# A nanobody against an MRG domain-containing protein

The target is an MRG domain-containing protein from Pentapetalae, possibly a single domain of it.

Target sequence: MHLGKLVLLPRSPTVDGLLSQYSDYRLQKDGMISDSLREILSGLQRYFDKALYALLLYKNEREQYQEVITGVTYPSFVYGAEHLLRLFVKLPEMLRHANIEEETVTVLRQELQDFLRFLLKNQTSFFSSTYVDAKGSSAC

Starting nanobody, numbered sequentially along the chain: QLQLVESGGGLVQAGGSMRLSCAASGTISRSYFGWHRQAPGKQRELVAKIYVGSTTYDDSVKGRFTISRDNTKNTVYLQMNSLKVEDTAVYYCAAGSPYNDRAAYWGQGTQVTVSS

The two are predicted to dock like this:
Amino acid sequence: MHLGKLVLLPRSPTVDGLLSQYSDYRLQKDGMISDSLREILSGLQRYFDKALYALLLYKNEREQYQEVITGVTYPSFVYGAEHLLRLFVKLPEMLRHANIEEETVTVLRQELQDFLRFLLKNQTSFFSSTYVDAKGSSAC
Amino acid sequence: QLQLVESGGGLVQAGGSMRLSCAASGTISRSYFGWHRQAPGKQRELVAKIYVGSTTYDDSVKGRFTISRDNTKNTVYLQMNSLKVEDTAVYYCAAGSPYNDRAAYWGQGTQVTVSS
């Protein structure tokens, strides 16, 4: 998954789109969106934006990043679930080094698990089967 | 891709009223909309926001301005009453995620000028 292939950008949905759909889902399910959930999703988006280039991209993806991220565009409005999942792989290590209260970590862990269940339940909608080669040619 | 188009601005006498409209395009319903304004030489500031039946107003406009939405028309409104010269600004419609106040989509703005 790795044969020099790149996802097509911008993704449909983008990370912002995924988080928005999840917010709508929780609103329907719970009748409201709690302040703690808003903070978690906001933090996830902002951290994704800061972490993408340095921590989440493979070497062969960095040229594509530079082509599509210009000016004031945030990664969360371009990239999608494929790259967001890479953040979740790194989250346990990052949380161990964060100066966050244990009770807050417990709430965060539960909410992130619920979000991951949502992604998996809807994975055919969120994950692409269409890729291009690293030099911009389409190859599936 | 969400597009926002404001309308309804113009010139009005102090004490008067005006209603701004913001038509949103796109396929995903957003739970969050806001109106911002930018007076000459000042930073853009939040005026009012609406999220799932909950509204929030800047203190300077409470009691005078009302934000509302019509989901059937995918349109957000700002009713402005008892206008003051200090309300003169370009007014921008914004939409964003339902989970934070990060305005990701902006309209072009509509000028509101309040004369004494």

All structures and outcomes described here are computed predictions, and none has been checked by experiment.

## 1. Y51→T, Y99→F and Y105→V

With Y51→T in CDR2 and Y99→F and Y105→V in CDR3, binding to the target is predicted to be reduced. In the starting binder, Y99 lies against target L19, S20, L41, S42 and Q45 and hydrogen-bonds to D16 and Q45. Phenylalanine keeps the ring but lacks the hydroxyl. Binder Y51 only grazes target I33 and R38, as Y105 does target D16 and F77.

The mutant cannot be placed reliably on the target, so the missing hydroxyl is just one possible cause. The starting design remains the parent sequence.

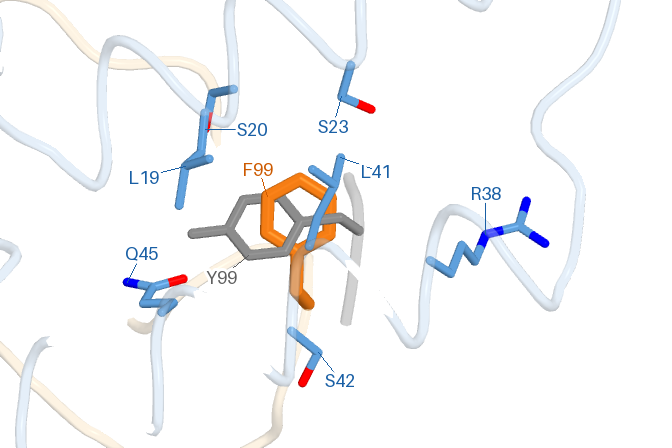
Binder swap Y99→F, with the old side chain gray, the new one orange, and target residues including L19, L41 and Q45 blue. Dashes in these pictures mark polar contacts in a single prediction; a bond that most other predictions lack is treated as absent in the text.

## 2. V52→S, Y99→L and A104→G

With V52→S, Y99→L and A104→G introduced, the computed affinity for the target rises. Leucine gives up the tyrosine's hydrogen bonds but still rests against target L19 and L41, an aliphatic side chain meeting two others. Binder A104 leans on target F77, which glycine scarcely reaches. Position 52, in CDR2, has no lasting contact in either form.

The binder also shifts. Its S97 takes up a hydrogen bond to target Q45 as its R102 loses one, R102 settles against target R46, and Y105 bonds to target D16. The smaller side chains may let CDR3 seat itself better, though no single swap can be credited. All three enter the parent sequence.

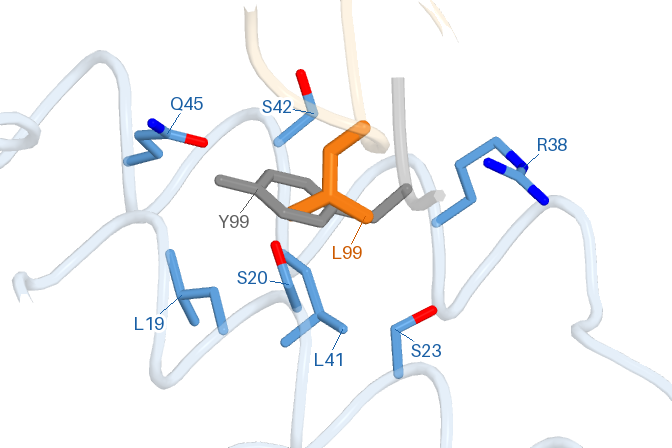
Binder swap Y99→L among target L19, S20, L41, S42 and Q45.

## 3. S97→Y and R102→I

Once S97→Y and R102→I are introduced into CDR3, the nanobody is expected to become a far weaker binder. In the parent sequence, S97 hydrogen-bonds to target D16 and Q45, while R102 forms a salt bridge with target D49 and lies along R46 and Y74. Isoleucine has no charge to offer the aspartate, and tyrosine may be too large for the serine's place. No dependable complex emerges to separate these explanations, and neither swap is kept.

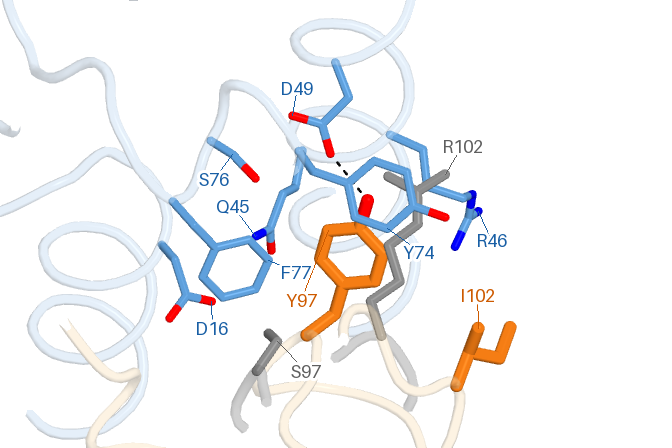
Binder swaps S97→Y and R102→I, with target D16, Q45, R46, D49 and Y74.

## 4. N100→Q and G104→M

Consider N100→Q with G104→M, which together greatly worsen predicted binding. Both original CDR3 residues touch the target lightly, N100 at target S42, Q45 and R46, and G104 at target F77. Such faint contacts do not explain the loss, and the mutant's placement is uncertain. The loop may need glycine's flexibility, or may lack room for longer side chains. The parent sequence stands.

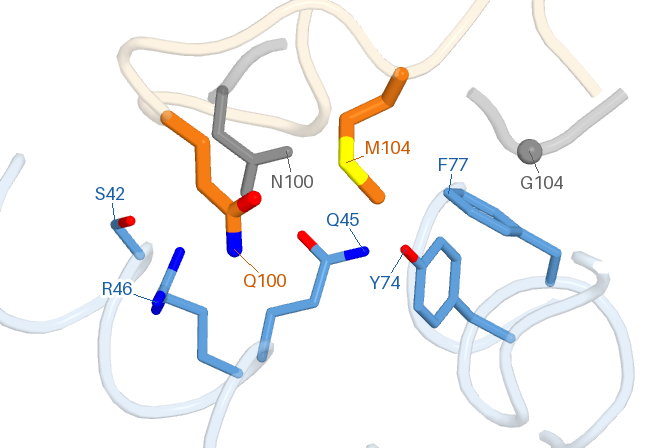
Binder swaps N100→Q and G104→M near target S42, Q45, R46 and F77.

## 5. N100→Y, R102→K and Y105→F

With N100→Y, R102→K and Y105→F applied, modelled binding is sharply reduced. Binder Y105 hydrogen-bonds to target T14 and D16 and sits against F77, and a phenylalanine side chain could supply only the packing. Lysine retains the charge that pairs R102 with target D49, but lacks the flat guanidinium group that may suit target Y74. Tyrosine adds considerable bulk at the lightly engaged position 100. Without a trustworthy pose these remain inferences, and the mutant is set aside.

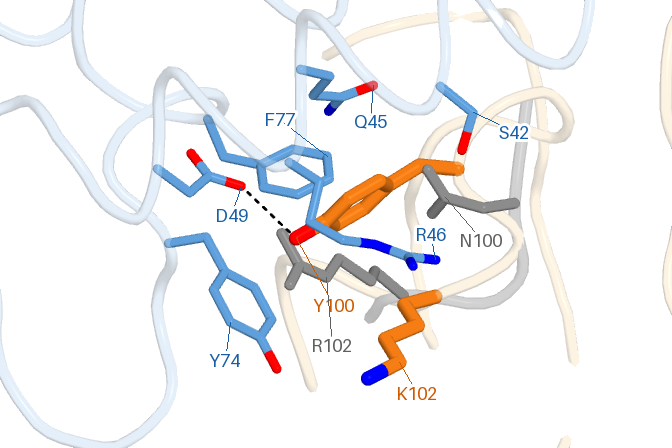
Binder swaps N100→Y and R102→K beside target S42, R46, D49 and Y74.

## 6. R30→N and A103→V

With R30→N and A103→V introduced, predicted affinity increases. In CDR1, binder R30 forms a salt bridge with target D16, whereas the shorter, neutral asparagine hydrogen-bonds to target D24, two turns along the helix. In CDR3, position 103 only brushes target Y74 and F77 before and after.

Elsewhere, binder Y51, N100 and R102 gain hydrogen bonds to target D24, S42 and Y74, respectively. Binder S97 and Y105 lose theirs to target D16, and W106 loses one to the backbone of target V72. The exchange suggests that bonds to D16 are dispensable when other polar partners are engaged. Both swaps are carried forward.

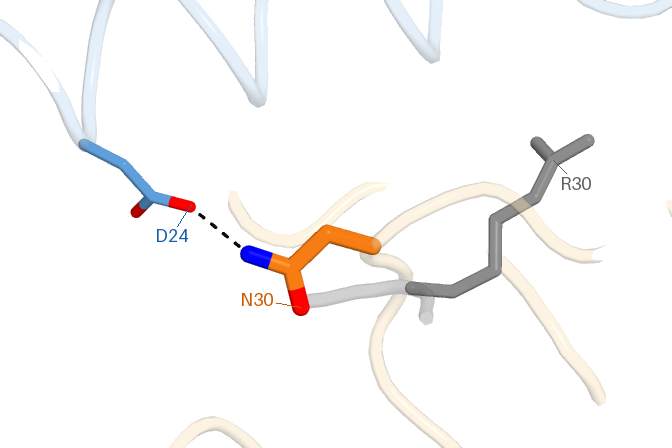
Binder swap R30→N and target D24, with the old binder laid onto the new pose.

## 7. S29→F, P98→E and R102→E

Once S29→F, P98→E and R102→E are introduced, the nanobody is predicted to bind much more weakly. Glutamate at 102 turns the salt-bridge partner of target D49 into a like charge. Glutamate at 98 replaces a rigid proline resting on target S20, and phenylalanine puts a large ring where binder S29 skims target T14 and G17. Repulsion from D49 is plausible, but the mutant yields no reliable structure to support it. The parent sequence is unchanged.

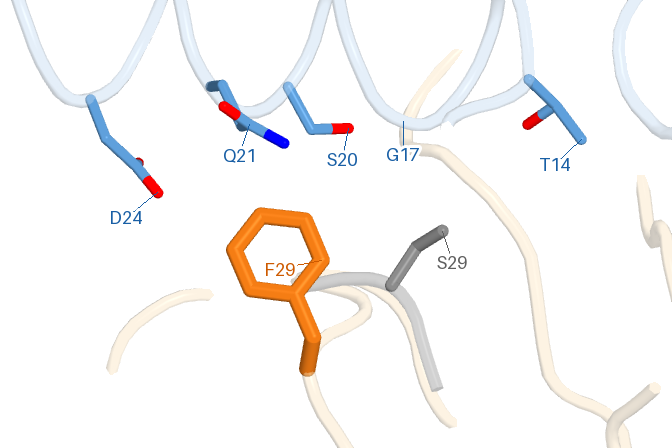
Binder swap S29→F near target T14, G17 and Q21, with the mutant laid onto the earlier design's pose.

## 8. I28→T, F33→L and P98→T

Consider I28→T, F33→L and P98→T, which together greatly improve computed binding. Threonine at 98 preserves the proline's packing against target S20 and adds a hydrogen bond to it, as befits a small hydroxyl-bearing residue. Its backbone also bonds to target R38, a contact seen in the starting design.

Binder N30 now lies against target G17 and bonds to Q21, and binder Y51 bonds to target S20. Binder L99 loses contact with target S42, and R102 its hydrogen bond to target Y74. A richer polar network around S20 may explain the gain. CDR1 positions 28 and 33 make no persistent target contact, but could contribute by reshaping the loops. All three swaps join the parent sequence.

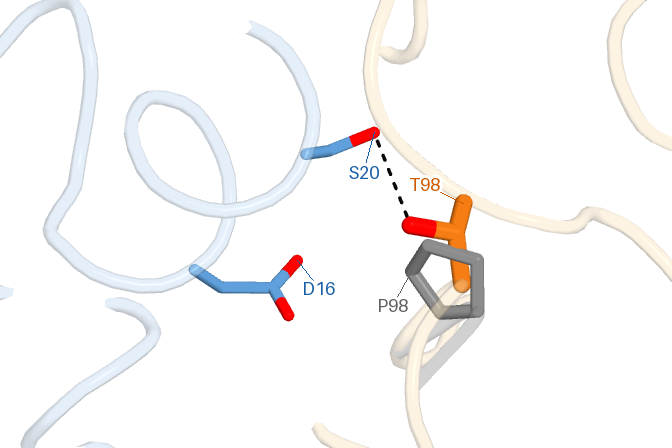
Binder swap P98→T with target D16 and S20.

## 9. N30→R, L99→W and N100→S

With N30→R, L99→W and N100→S applied, binding is expected to be much reduced. Tryptophan reaches beyond the leucine's partners, target L19 and L41, to touch S20, S42 and Q45 and hydrogen-bond to D16. Arginine at 30 gains a salt bridge with target D24 but gives up the bond to Q21. Serine at 100 keeps the bond to target Q45 while losing hold of S42 and R46.

Although other CDR3 residues add contacts, binder Y51 loses its bonds to target S20 and D24. The larger side chains may displace it, so a residue can gain contacts while the design as a whole suffers. None of the swaps is kept.

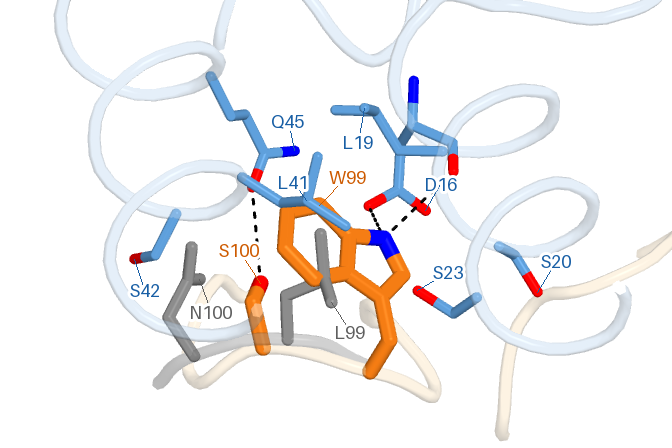
Binder swaps L99→W and N100→S among target D16, L19, L41, S42 and Q45.

## 10. S97→N, G104→L and Y105→F

With S97→N, G104→L and Y105→F introduced, modelled affinity falls steeply. In the current parent sequence, G104 pairs backbone to backbone with target T73, a close approach that leucine could obstruct. Binder Y105 now nestles against target V72 and F77 and bonds to the F77 backbone, probably through the hydroxyl that phenylalanine lacks. Asparagine may also disturb the bond from binder S97 to target Q45. The mutant has no well-defined pose and is dropped.

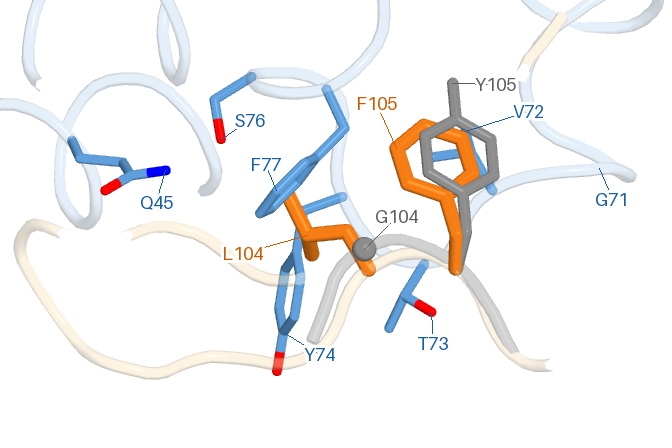
Binder swaps Y105→F and G104→L near target V72, T73 and F77, with the mutant laid onto the earlier design's pose.

## 11. L99→K and G104→L

Once L99→K and G104→L are introduced, the predicted result is a far weaker binder. Lysine would bring a charge to target L19 and L41, which suit the original leucine but cannot compensate for a charged group's lost water. Leucine at 104 again threatens the backbone pairing with target T73. Either could be responsible, as the bound arrangement is unresolved. The parent sequence is retained.

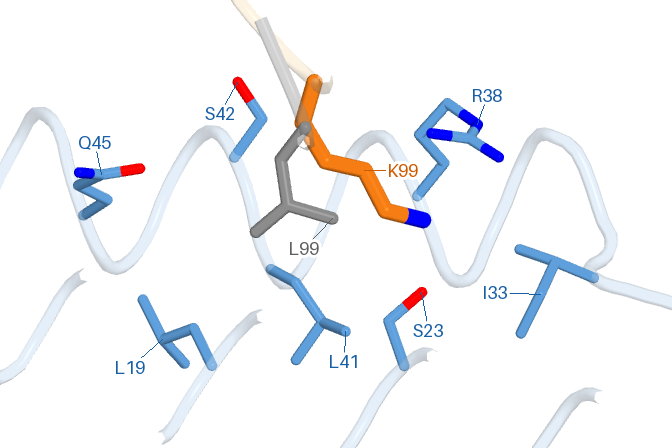
Binder swap L99→K near target L19, R38 and L41, with the mutant laid onto the earlier design's pose.

## 12. Y51→F and N100→T

Consider Y51→F with N100→T, which are predicted to worsen binding. Binder Y51 hydrogen-bonds to target S20 and D24, while phenylalanine holds no stable contact, suggesting that the hydroxyl anchors this ring. Threonine at 100 lies against target Q45 and R46 and bonds to R46 through its backbone, but forfeits the asparagine's bonds to S42 and Q45.

The binder shifts, with its N30 trading a bond to target Q21 for one to D24 and its L99 backbone bonding to target S42. These adjustments apparently fall short, and neither swap is adopted.

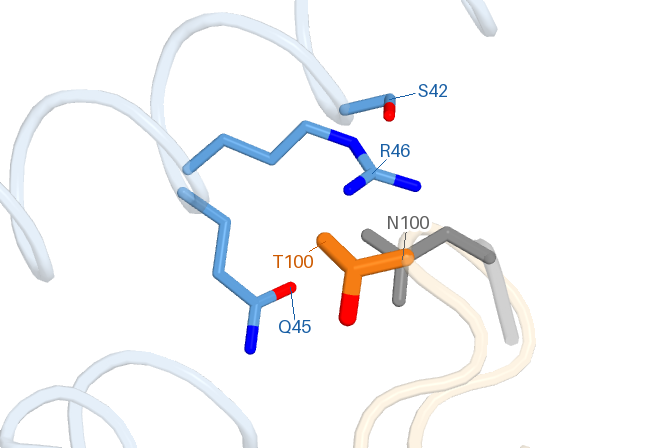
Binder swap N100→T beside target S42, Q45 and R46.

## 13. S97→Q, R102→K and V103→W

With S97→Q, R102→K and V103→W applied, computed binding is greatly reduced. Glutamine lengthens a residue that already reaches target Q45, and tryptophan adds bulk where the binder's V103 backbone bonds to target T73. Lysine at 102 again accompanies a large loss, hinting that charge alone is insufficient beside target D49 and Y74. It is not tested alone, however, and no credible pose is found. The parent sequence stays.

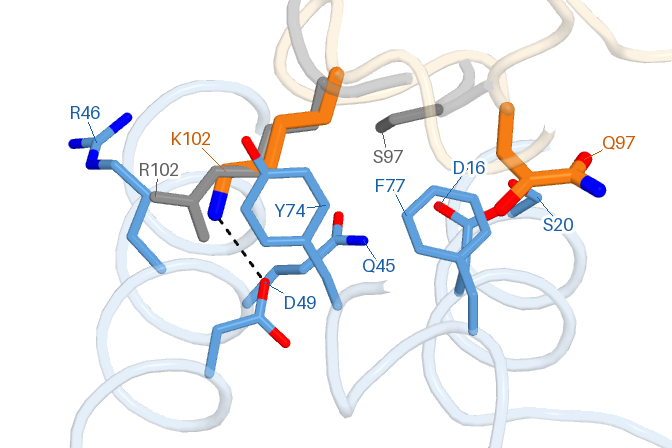
Binder swaps R102→K and S97→Q, with target Q45, R46, D49 and Y74.

## 14. N100→S and Y105→I

With N100→S and Y105→I introduced, expected affinity drops sharply. Serine only grazes target S42, where asparagine bonds to both S42 and Q45 and lies against R46. Isoleucine keeps the tyrosine's contact with target V72 but loses both the packing and the hydrogen bond at F77. A new bond from binder S31 to target D16 seems too little compensation, and the swaps are discarded.

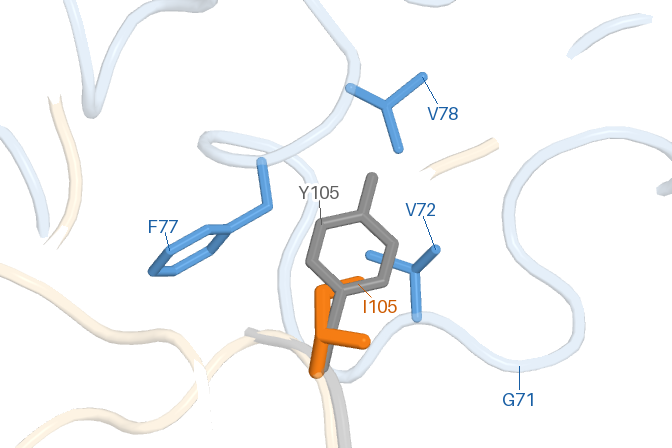
Binder swap Y105→I near target G71, V72, F77 and V78.

## 15. N100→E, D101→G and R102→Y

Once N100→E, D101→G and R102→Y are introduced, the nanobody is modelled as a much weaker binder. Tyrosine cannot replace the salt bridge to target D49. Glutamate might be attracted to target R46, but lacks the amide donor that asparagine can offer S42 and Q45. Binder D101 hardly meets target R46, so glycine there may act mainly by loosening the loop. The mutant's contacts cannot be established, and the parent sequence is kept.

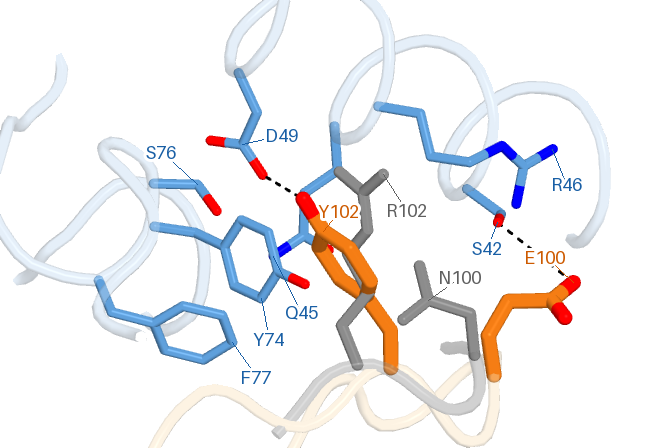
Binder swaps R102→Y and N100→E among target S42, Q45, R46, D49 and Y74.

## What the target asks of a binder

The best design is mutant 8, which is predicted to bind far better than the start and has a confidently modelled interface. It carries I28→T, R30→N, F33→L, V52→S, P98→T, Y99→L, A103→V and A104→G.

Final sequence: QLQLVESGGGLVQAGGSMRLSCAASGTTSNSYLGWHRQAPGKQRELVAKIYSGSTTYDDSVKGRFTISRDNTKNTVYLQMNSLKVEDTAVYYCAAGSTLNDRVGYWGQGTQVTVSS

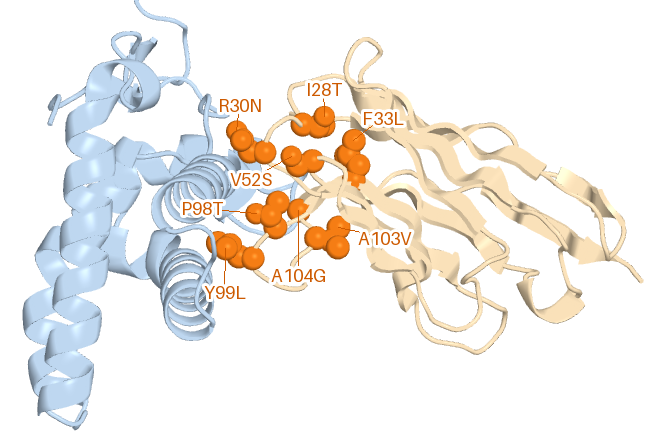
The whole final complex, with the target pale blue, the binder pale orange, and side chains that differ from the start as orange spheres.

Every mutant combines swaps, so preferences at single positions are inferred. Facing target S20, Q21 and D24, the predictions favor neutral hydrogen-bonding side chains, supplied by binder N30, Y51 and T98. Against target L19 and L41, they favor a moderately sized aliphatic residue, binder L99, with compact polar S97 and N100 nearby to engage target Q45 and S42.

Further along CDR3, they favor arginine at 102 to pair with target D49 and lie against Y74, despite the like charge of target R46 close by. Glycine at 104 appears to let the backbone meet target T73, and tyrosine at 105 offers both a ring and a hydroxyl near target V72 and F77.

The predictions disfavor designs that enlarge binder positions 97 or 104, put tryptophan or lysine at 99, replace N100 or R102, or give up the tyrosines at 51 and 105.